Target, a bacterial mRNA interferase: MTTPKQGDIYLVVLDPTIGTEMAKTRPGVIISNDHANKGSNRVSIVPITSSNVVKVYPFEVFLPAKSESSLTCDSKIACDQVRSIDKRRLLKKLGSVSYDTMEGIKAALRLHFAL

Starting minibinder: DEPGEPPTEAEIREAEEGLEAFFEHVAKHGHTGFSDELQRRIARAVRIRERMTLEEADAVHDRAEAKFQ

A model of the two together, with the target as the first chain:
């Protein structure tokens, strides 16, 4: 398996989880920087969902179907569900987000974390 | 490198078979529609692989993936 890079989209195993945490196996975007991605057993991700895409909050980013990946449905990137995960949870690379989408993710994270 | 107790040979086979089922599903159906049973197998495979080094876990993953290239 190759080293994950910032902006890569992977299928990620999120279980086990509790409560309102996004669960199961779903796409996520690697948001940790590439120096950290190379040097650690963990990465930070934000998960993607096709649920509730008609309402996109400021800490979420809309991702149209078939725009920047092989995702077949309109989706949103839930930046409030940011999670540090072990690399063993990454199962398959699906593609990468564009520069503009990655800038949107960064803005959503800054908002979410009040940075 | 801090795995828990190493997985048994039977657990390693179980993890590899779970990843094979994952790659088969992706080849046929893409990244959606994982049944509850398949989701449990995938999660179990990850839990077993957490008890390996990254190199060992990658080898299991790569063997399973190779069957569905």
């Amino acid at each position: 398996m190759t080293t994950p890079k910032q902006g890569d989209i992977y299928l990620v195993v999120l279980d086990p989880t509790i409560g309102t945490e996004m669960a199961k196996t779903r796409p996520g975007v690697i948001i940790s920087n590439d120096h950290a991605n190379k040097g650690s057993n963990r990465v930070s991700i934000v998960p993607i969902t096709s649920s509730n895409v008609v309402k996109v909050y400021p800490f979420e980013v809309f991702l149209p179907a078939k725009s920047e990946s092989s995702l077949t449905c309109d989706s949103k990137i839930a930046c409030d569900q940011v999670r540090s995960i072990d690399k063993r949870r990454l199962l398959k690379k699906l593609g990468s987000v564009s520069y503009d989408t990655m800038e949107g993710i960064k803005a959503a994270l800054r908002l979410h974390f009040a940075l | 490198d801090e795995p828990g107790e190493p997985p048994t040979e039977a657990e390693i086979r179980e993890a590899e078979e779970g990843l094979e089922a994952f790659f088969e599903h992706v080849a046929k159906h893409g990244h959606t529609g994982f049944s509850d049973e398949l989701q449990r197998r995938i999660a179990r495979a990850v839990r077993i692989r957490e008890r390996m080094t990254l190199e060992e876990a990658d080898a299991v993953h790569d063997r399973a993936e190779a069957k569905f290239q």

Nothing here was measured in an experiment; all structures and effects on binding are computational predictions.

In round 1, I42E underperformed the starting design in silico by a wide margin. I42, in the binder's second helix, had rested against target V13, and the variant could not be placed reliably on the target. The likely cause was that glutamate replaced a hydrophobic contact with a charge that is costly to remove from water.

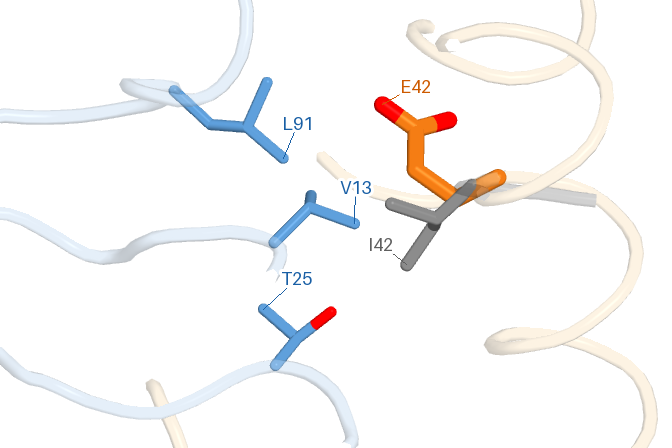
I42E laid onto the earlier design's pose near target V13, T25 and L91, with the old side chain gray, the new one orange and target residues blue. These views use one predicted model apiece and draw its polar contacts as dashes; some don't hold up in repeat predictions, and the text doesn't count them.

Round 2 tried F22M/E65R, which underperformed the starting design. F22 in the first helix had packed against target L11, L91 and K92, while E65 in the third helix only grazed K92. No dependable binding mode emerged. Flexible methionine may have filled the aromatic ring's space poorly, and arginine may have been repelled by K92, but the two effects could not be separated.

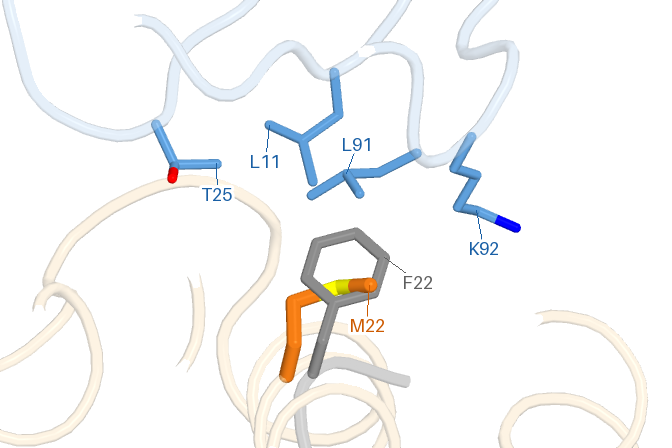
F22M with target L11, T25, L91 and K92.

I42N/R49S, in round 3, heavily underperformed the starting design. Besides I42 on target V13, this altered R49 in the second helix, which had packed against target R88 and formed backbone hydrogen bonds with it. The variant's placement was uncertain. Another polar residue failing at position 42 fitted a need for hydrophobic packing there, although losing the long arginine side chain could also have contributed.

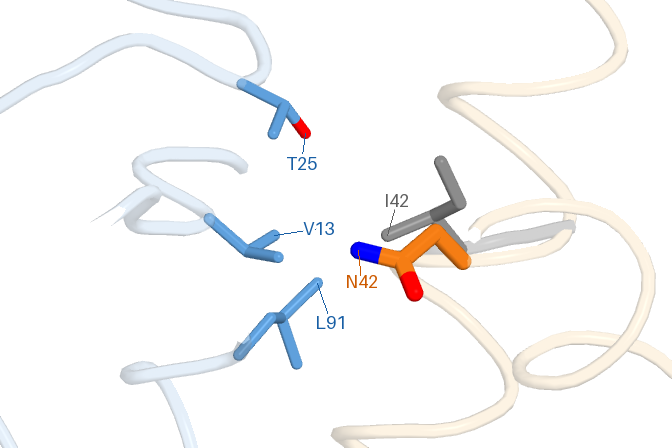
I42N laid onto the earlier design's pose, with target V13, T25 and L91.

Round 4 introduced L54K, which underperformed sharply, so the starting design remained the running best. L54, in the third helix, had lain against target N41 and R88. The variant gave no trustworthy pose, but a lysine here would plausibly be repelled by target K87 and R88 while giving up leucine's nonpolar packing.

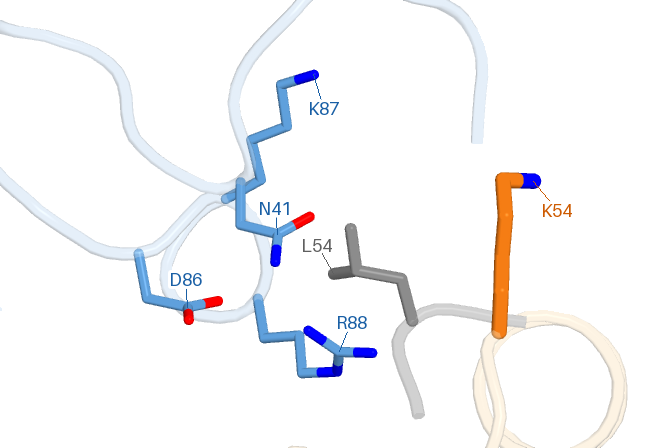
L54K with target N41, D86, K87 and R88.

In round 5, H31D/Q39E far outperformed the starting design in silico and became the running best. In the loop between the first two helices, H31 had touched target L11, P27, L71 and L94. D31 kept P27 and L71, let go of the other leucines, and hydrogen-bonded to both the side chain and backbone of target T72, a role that suits a short carboxylate. In the second helix, E39 kept the contact Q39 had made with target K24 and its hydrogen bonds to the side chain and backbone of T25. It added packing against T25 and lost a hydrogen bond to target D15.

Elsewhere, binder L19, F23 and F34 gained contacts with target L91, K92 and L11, respectively, while binder V46 lost touch with target R89. The new polar anchor and broader hydrophobic packing may explain the gain in predicted binding, but neither substitution was tested alone.

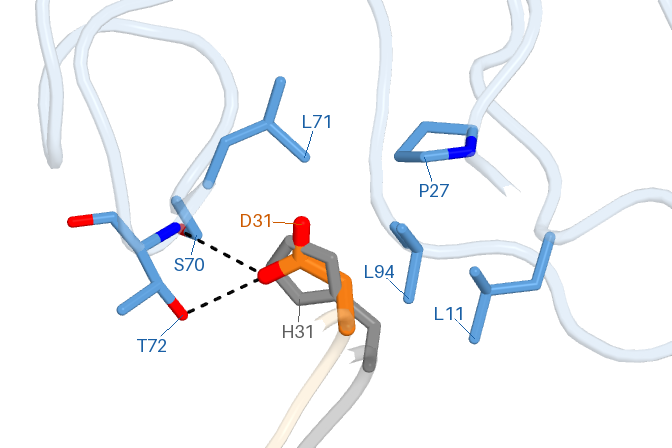
H31D with target L11, P27, S70, L71, T72 and L94.

Round 6 added D58P/H61F, and the result greatly underperformed the running best. In the third helix, D58 had only brushed target M1, whereas H61 had packed against M1 and L91 and hydrogen-bonded to the L91 backbone. The complex could no longer be modelled with confidence. Proline may have disrupted the helix, and a phenylalanine side chain cannot make that hydrogen bond; either could have been responsible.

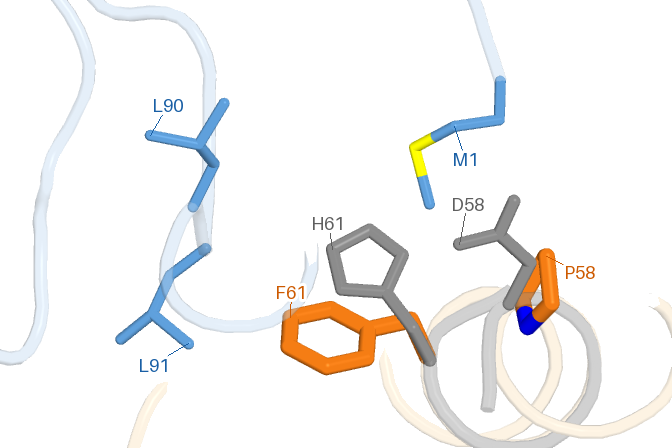
D58P/H61F with target M1, L90 and L91.

With H61N in round 7, the design outperformed the running best, and H31D/Q39E/H61N was carried forward. N61 preserved the hydrogen bond to the backbone of target L91 but gave up histidine's packing against M1 and L91. Meanwhile, binder D58 settled against target M1 and binder L54 reached target K87. The smaller amide may have supplied the useful polar contact while letting the third helix seat more comfortably.

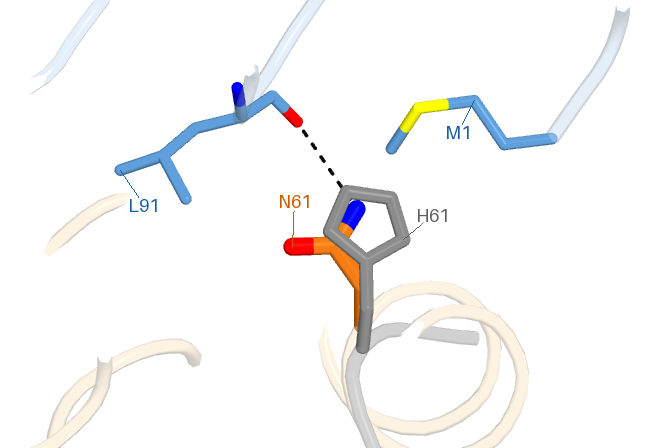
H61N with target M1 and L91.

Round 8, P3E/T53S, came out about level with the running best and was not kept. Position 3, in the binder's N-terminal loop, had no persistent contact with the target as either residue. Position 53, in the loop before the third helix, skimmed target R88 before and after, so little had changed at the interface.

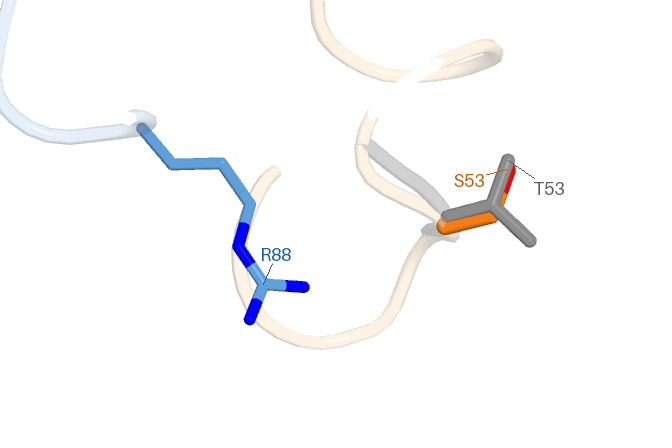
T53S beside target R88.

T53S alone, in round 9, also roughly matched the running best and was set aside. Serine made the same marginal contact with target R88 as threonine, suggesting that the extra methyl group mattered little. Binder D58 lost its packing against target M1 at no evident cost.

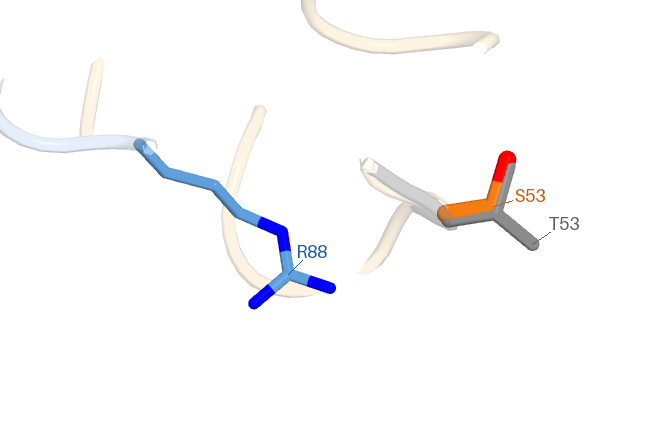
T53S as a single substitution, with target R88.

In round 10, D31P/E39D underperformed the running best. P31 lay against target L11 and L94 instead of P27 and L71, and the hydrogen bonds to T72 disappeared. The shorter D39 still touched target K24 and hydrogen-bonded to T25, but no longer packed against T25. A new salt bridge between binder D36 and target K24 evidently did not compensate. Losing the T72 anchor was a plausible cause, though the reduced reach at position 39 may have shared the blame.

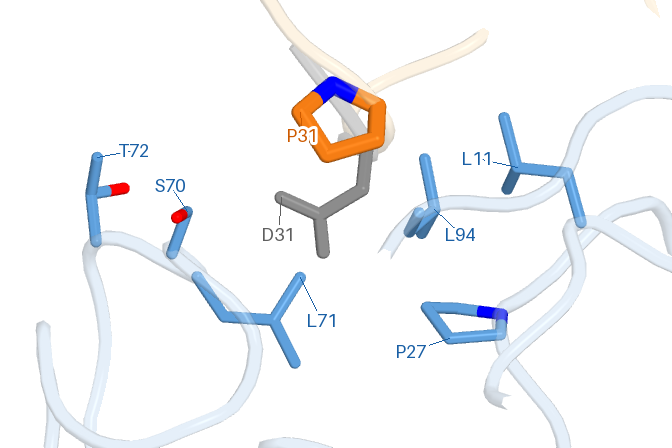
D31P with target L11, P27, S70, L71, T72 and L94.

E11Q/R49K performed on a par with the running best in round 11 and was not adopted. Binder position 11, in the first helix, made no lasting target contact in either form. K49 retained the packing against target R88 and the hydrogen bond to its backbone, and also bonded to R88 through its own backbone. Another long, basic side chain therefore seemed adequate here.

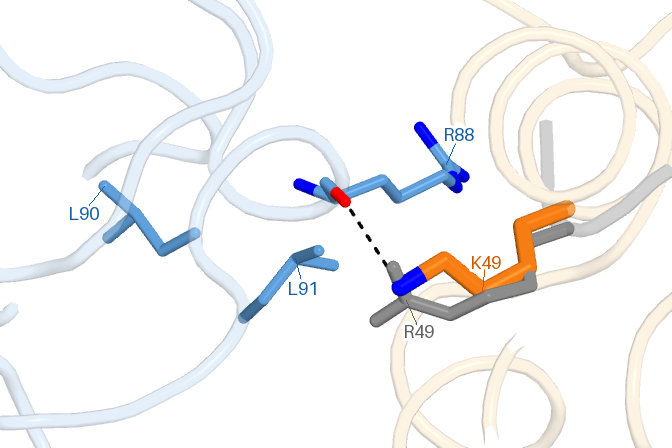
R49K with target R88, L90 and L91.

Round 12 brought E39R/M52K, which underperformed the running best severely. E39 had engaged target K24 and T25, and M52, in the loop after the second helix, had used its backbone to hydrogen-bond to target R88. No reliable pose was found. Both substitutions put positive charge near basic target residues, and arginine cannot accept hydrogen bonds as glutamate does, but the contribution of each remained unresolved.

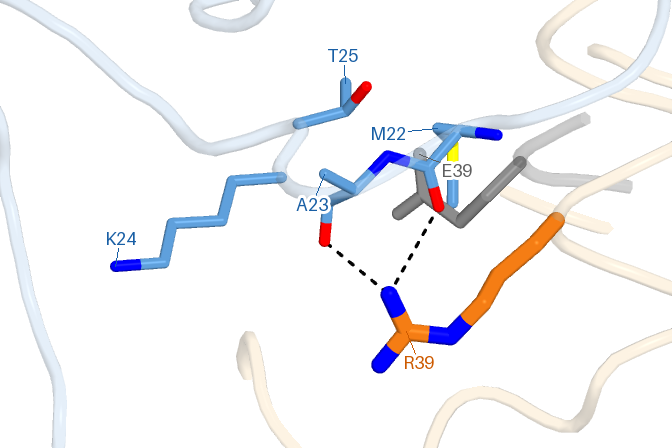
E39R with target M22, A23, K24 and T25.

Round 13 tested P3E by itself and left performance essentially unchanged, so the running best stood. Neither proline nor glutamate held a stable contact with the target, consistent with this part of the binder lying outside the interface.

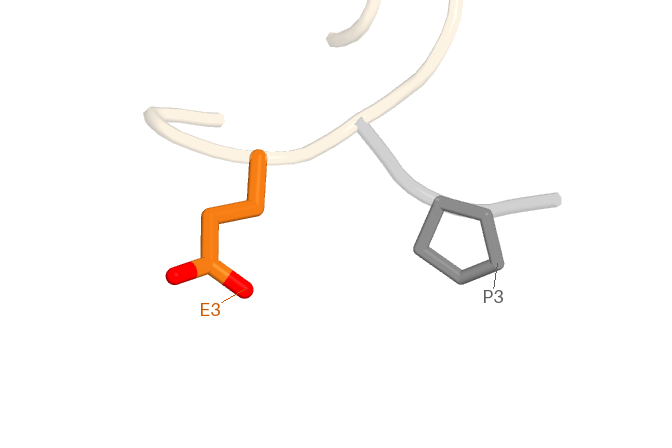
P3E with the old binder laid onto the new pose and no target residue close enough to draw.

L54D, in round 14, underperformed the running best in silico by a large margin. L54 had packed against target K87 and R88, and D54 exchanged that packing for a salt bridge with R88. Since lysine had also fared poorly here, charge complementarity alone could not explain the position. More likely, the nonpolar stretches of these basic target side chains favored a hydrophobic partner.

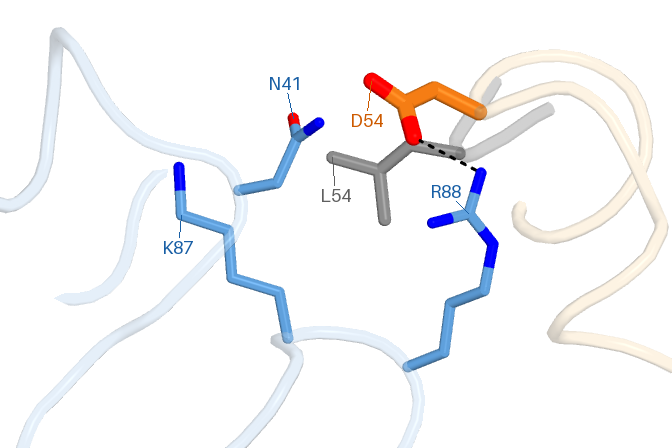
L54D with target N41, K87 and R88.

In round 15, E39D/E65T strongly underperformed the running best. In that design E39 held target K24 and T25, and E65 formed a salt bridge with target K92; the variant had no convincing placement. D39 had kept its hydrogen bonds in round 10, so losing the salt bridge may have added to the damage. However, E39D had a different partner each time, and neither round isolated it.

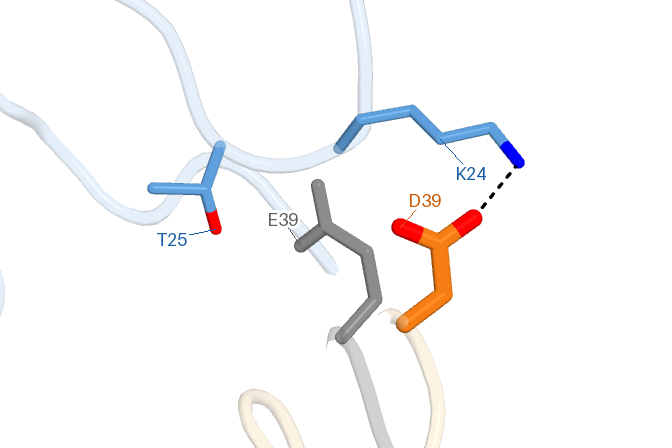
E39D with target K24 and T25.

Round 16 made the substitution N61F, which far underperformed the running best. F61 packed against target M1 and L91 but lost the hydrogen bond to the L91 backbone. In the first helix, L19 lost target L91, and F22 and F23 lost target K92, while binder E39 ended up near the like charge of target D15. Histidine and asparagine had both supplied the hydrogen bond, suggesting that it helped position the binder in a way a bulky nonpolar ring could not.

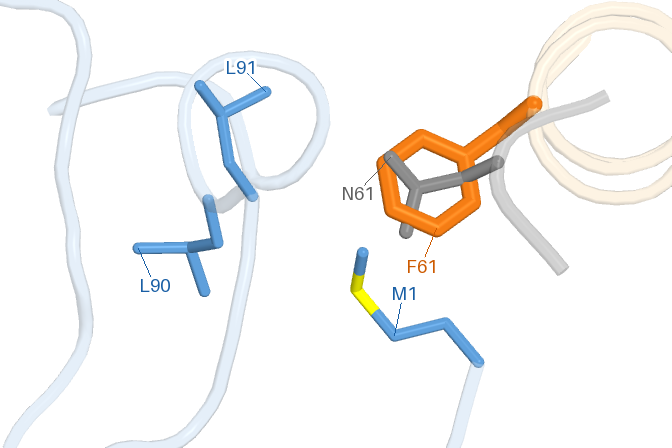
N61F with target M1, L90 and L91.

E39V, in round 17, underperformed the running best by a wide gap. E39 had packed against target K24 and T25 and hydrogen-bonded to T25, whereas the valine variant could not be positioned with any certainty. Valine's short, branched side chain cannot form hydrogen bonds and is less favorable in a helix, either of which could account for the loss.

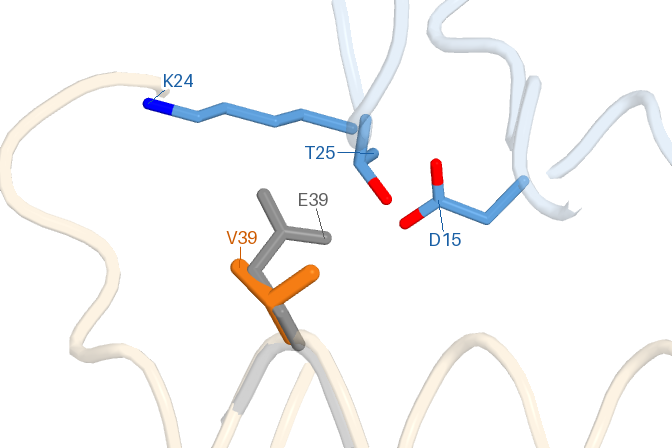
E39V with target D15, K24 and T25.

The best design overall was H31D/Q39E/H61N, which far outperformed the starting design in silico and had a confidently predicted interface: DEPGEPPTEAEIREAEEGLEAFFEHVAKHGDTGFSDELERRIARAVRIRERMTLEEADAVNDRAEAKFQ

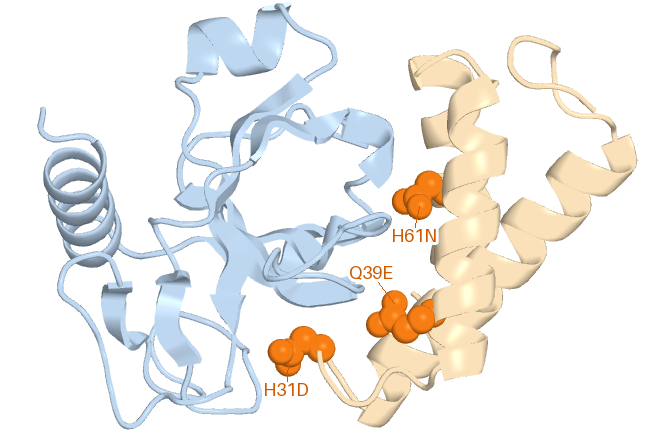
The final complex, with the target pale blue, the binder pale orange and the side chains of H31D/Q39E/H61N as orange spheres.

Taken together, the predictions favored a hydrophobic center held in place by polar anchors. Binder L19, F22, F23, V26 and F34 covered the target surface around L11, L91 and K92, while I42 and V46 covered V13, although only F22 and I42 among these were varied. Position 54 did best as leucine, lying against target K87 and R88, and position 49 accepted arginine or lysine beside R88.

The favored anchors were aspartate at 31 for target T72 and glutamate at 39 for target T25, whose benefit was seen only as a pair, plus a compact hydrogen-bonding asparagine at 61 for the backbone of target L91. E65 opposite target K92 appeared worth keeping, on less direct evidence. The substitutions tried at binder positions 3, 11 and 53 made little difference. The predictions argued against polar residues at 42, either charge at 54, valine at 39 and phenylalanine at 61, and, from paired substitutions only, against proline at 31 or 58, aspartate at 39 and added positive charge facing the target's basic residues.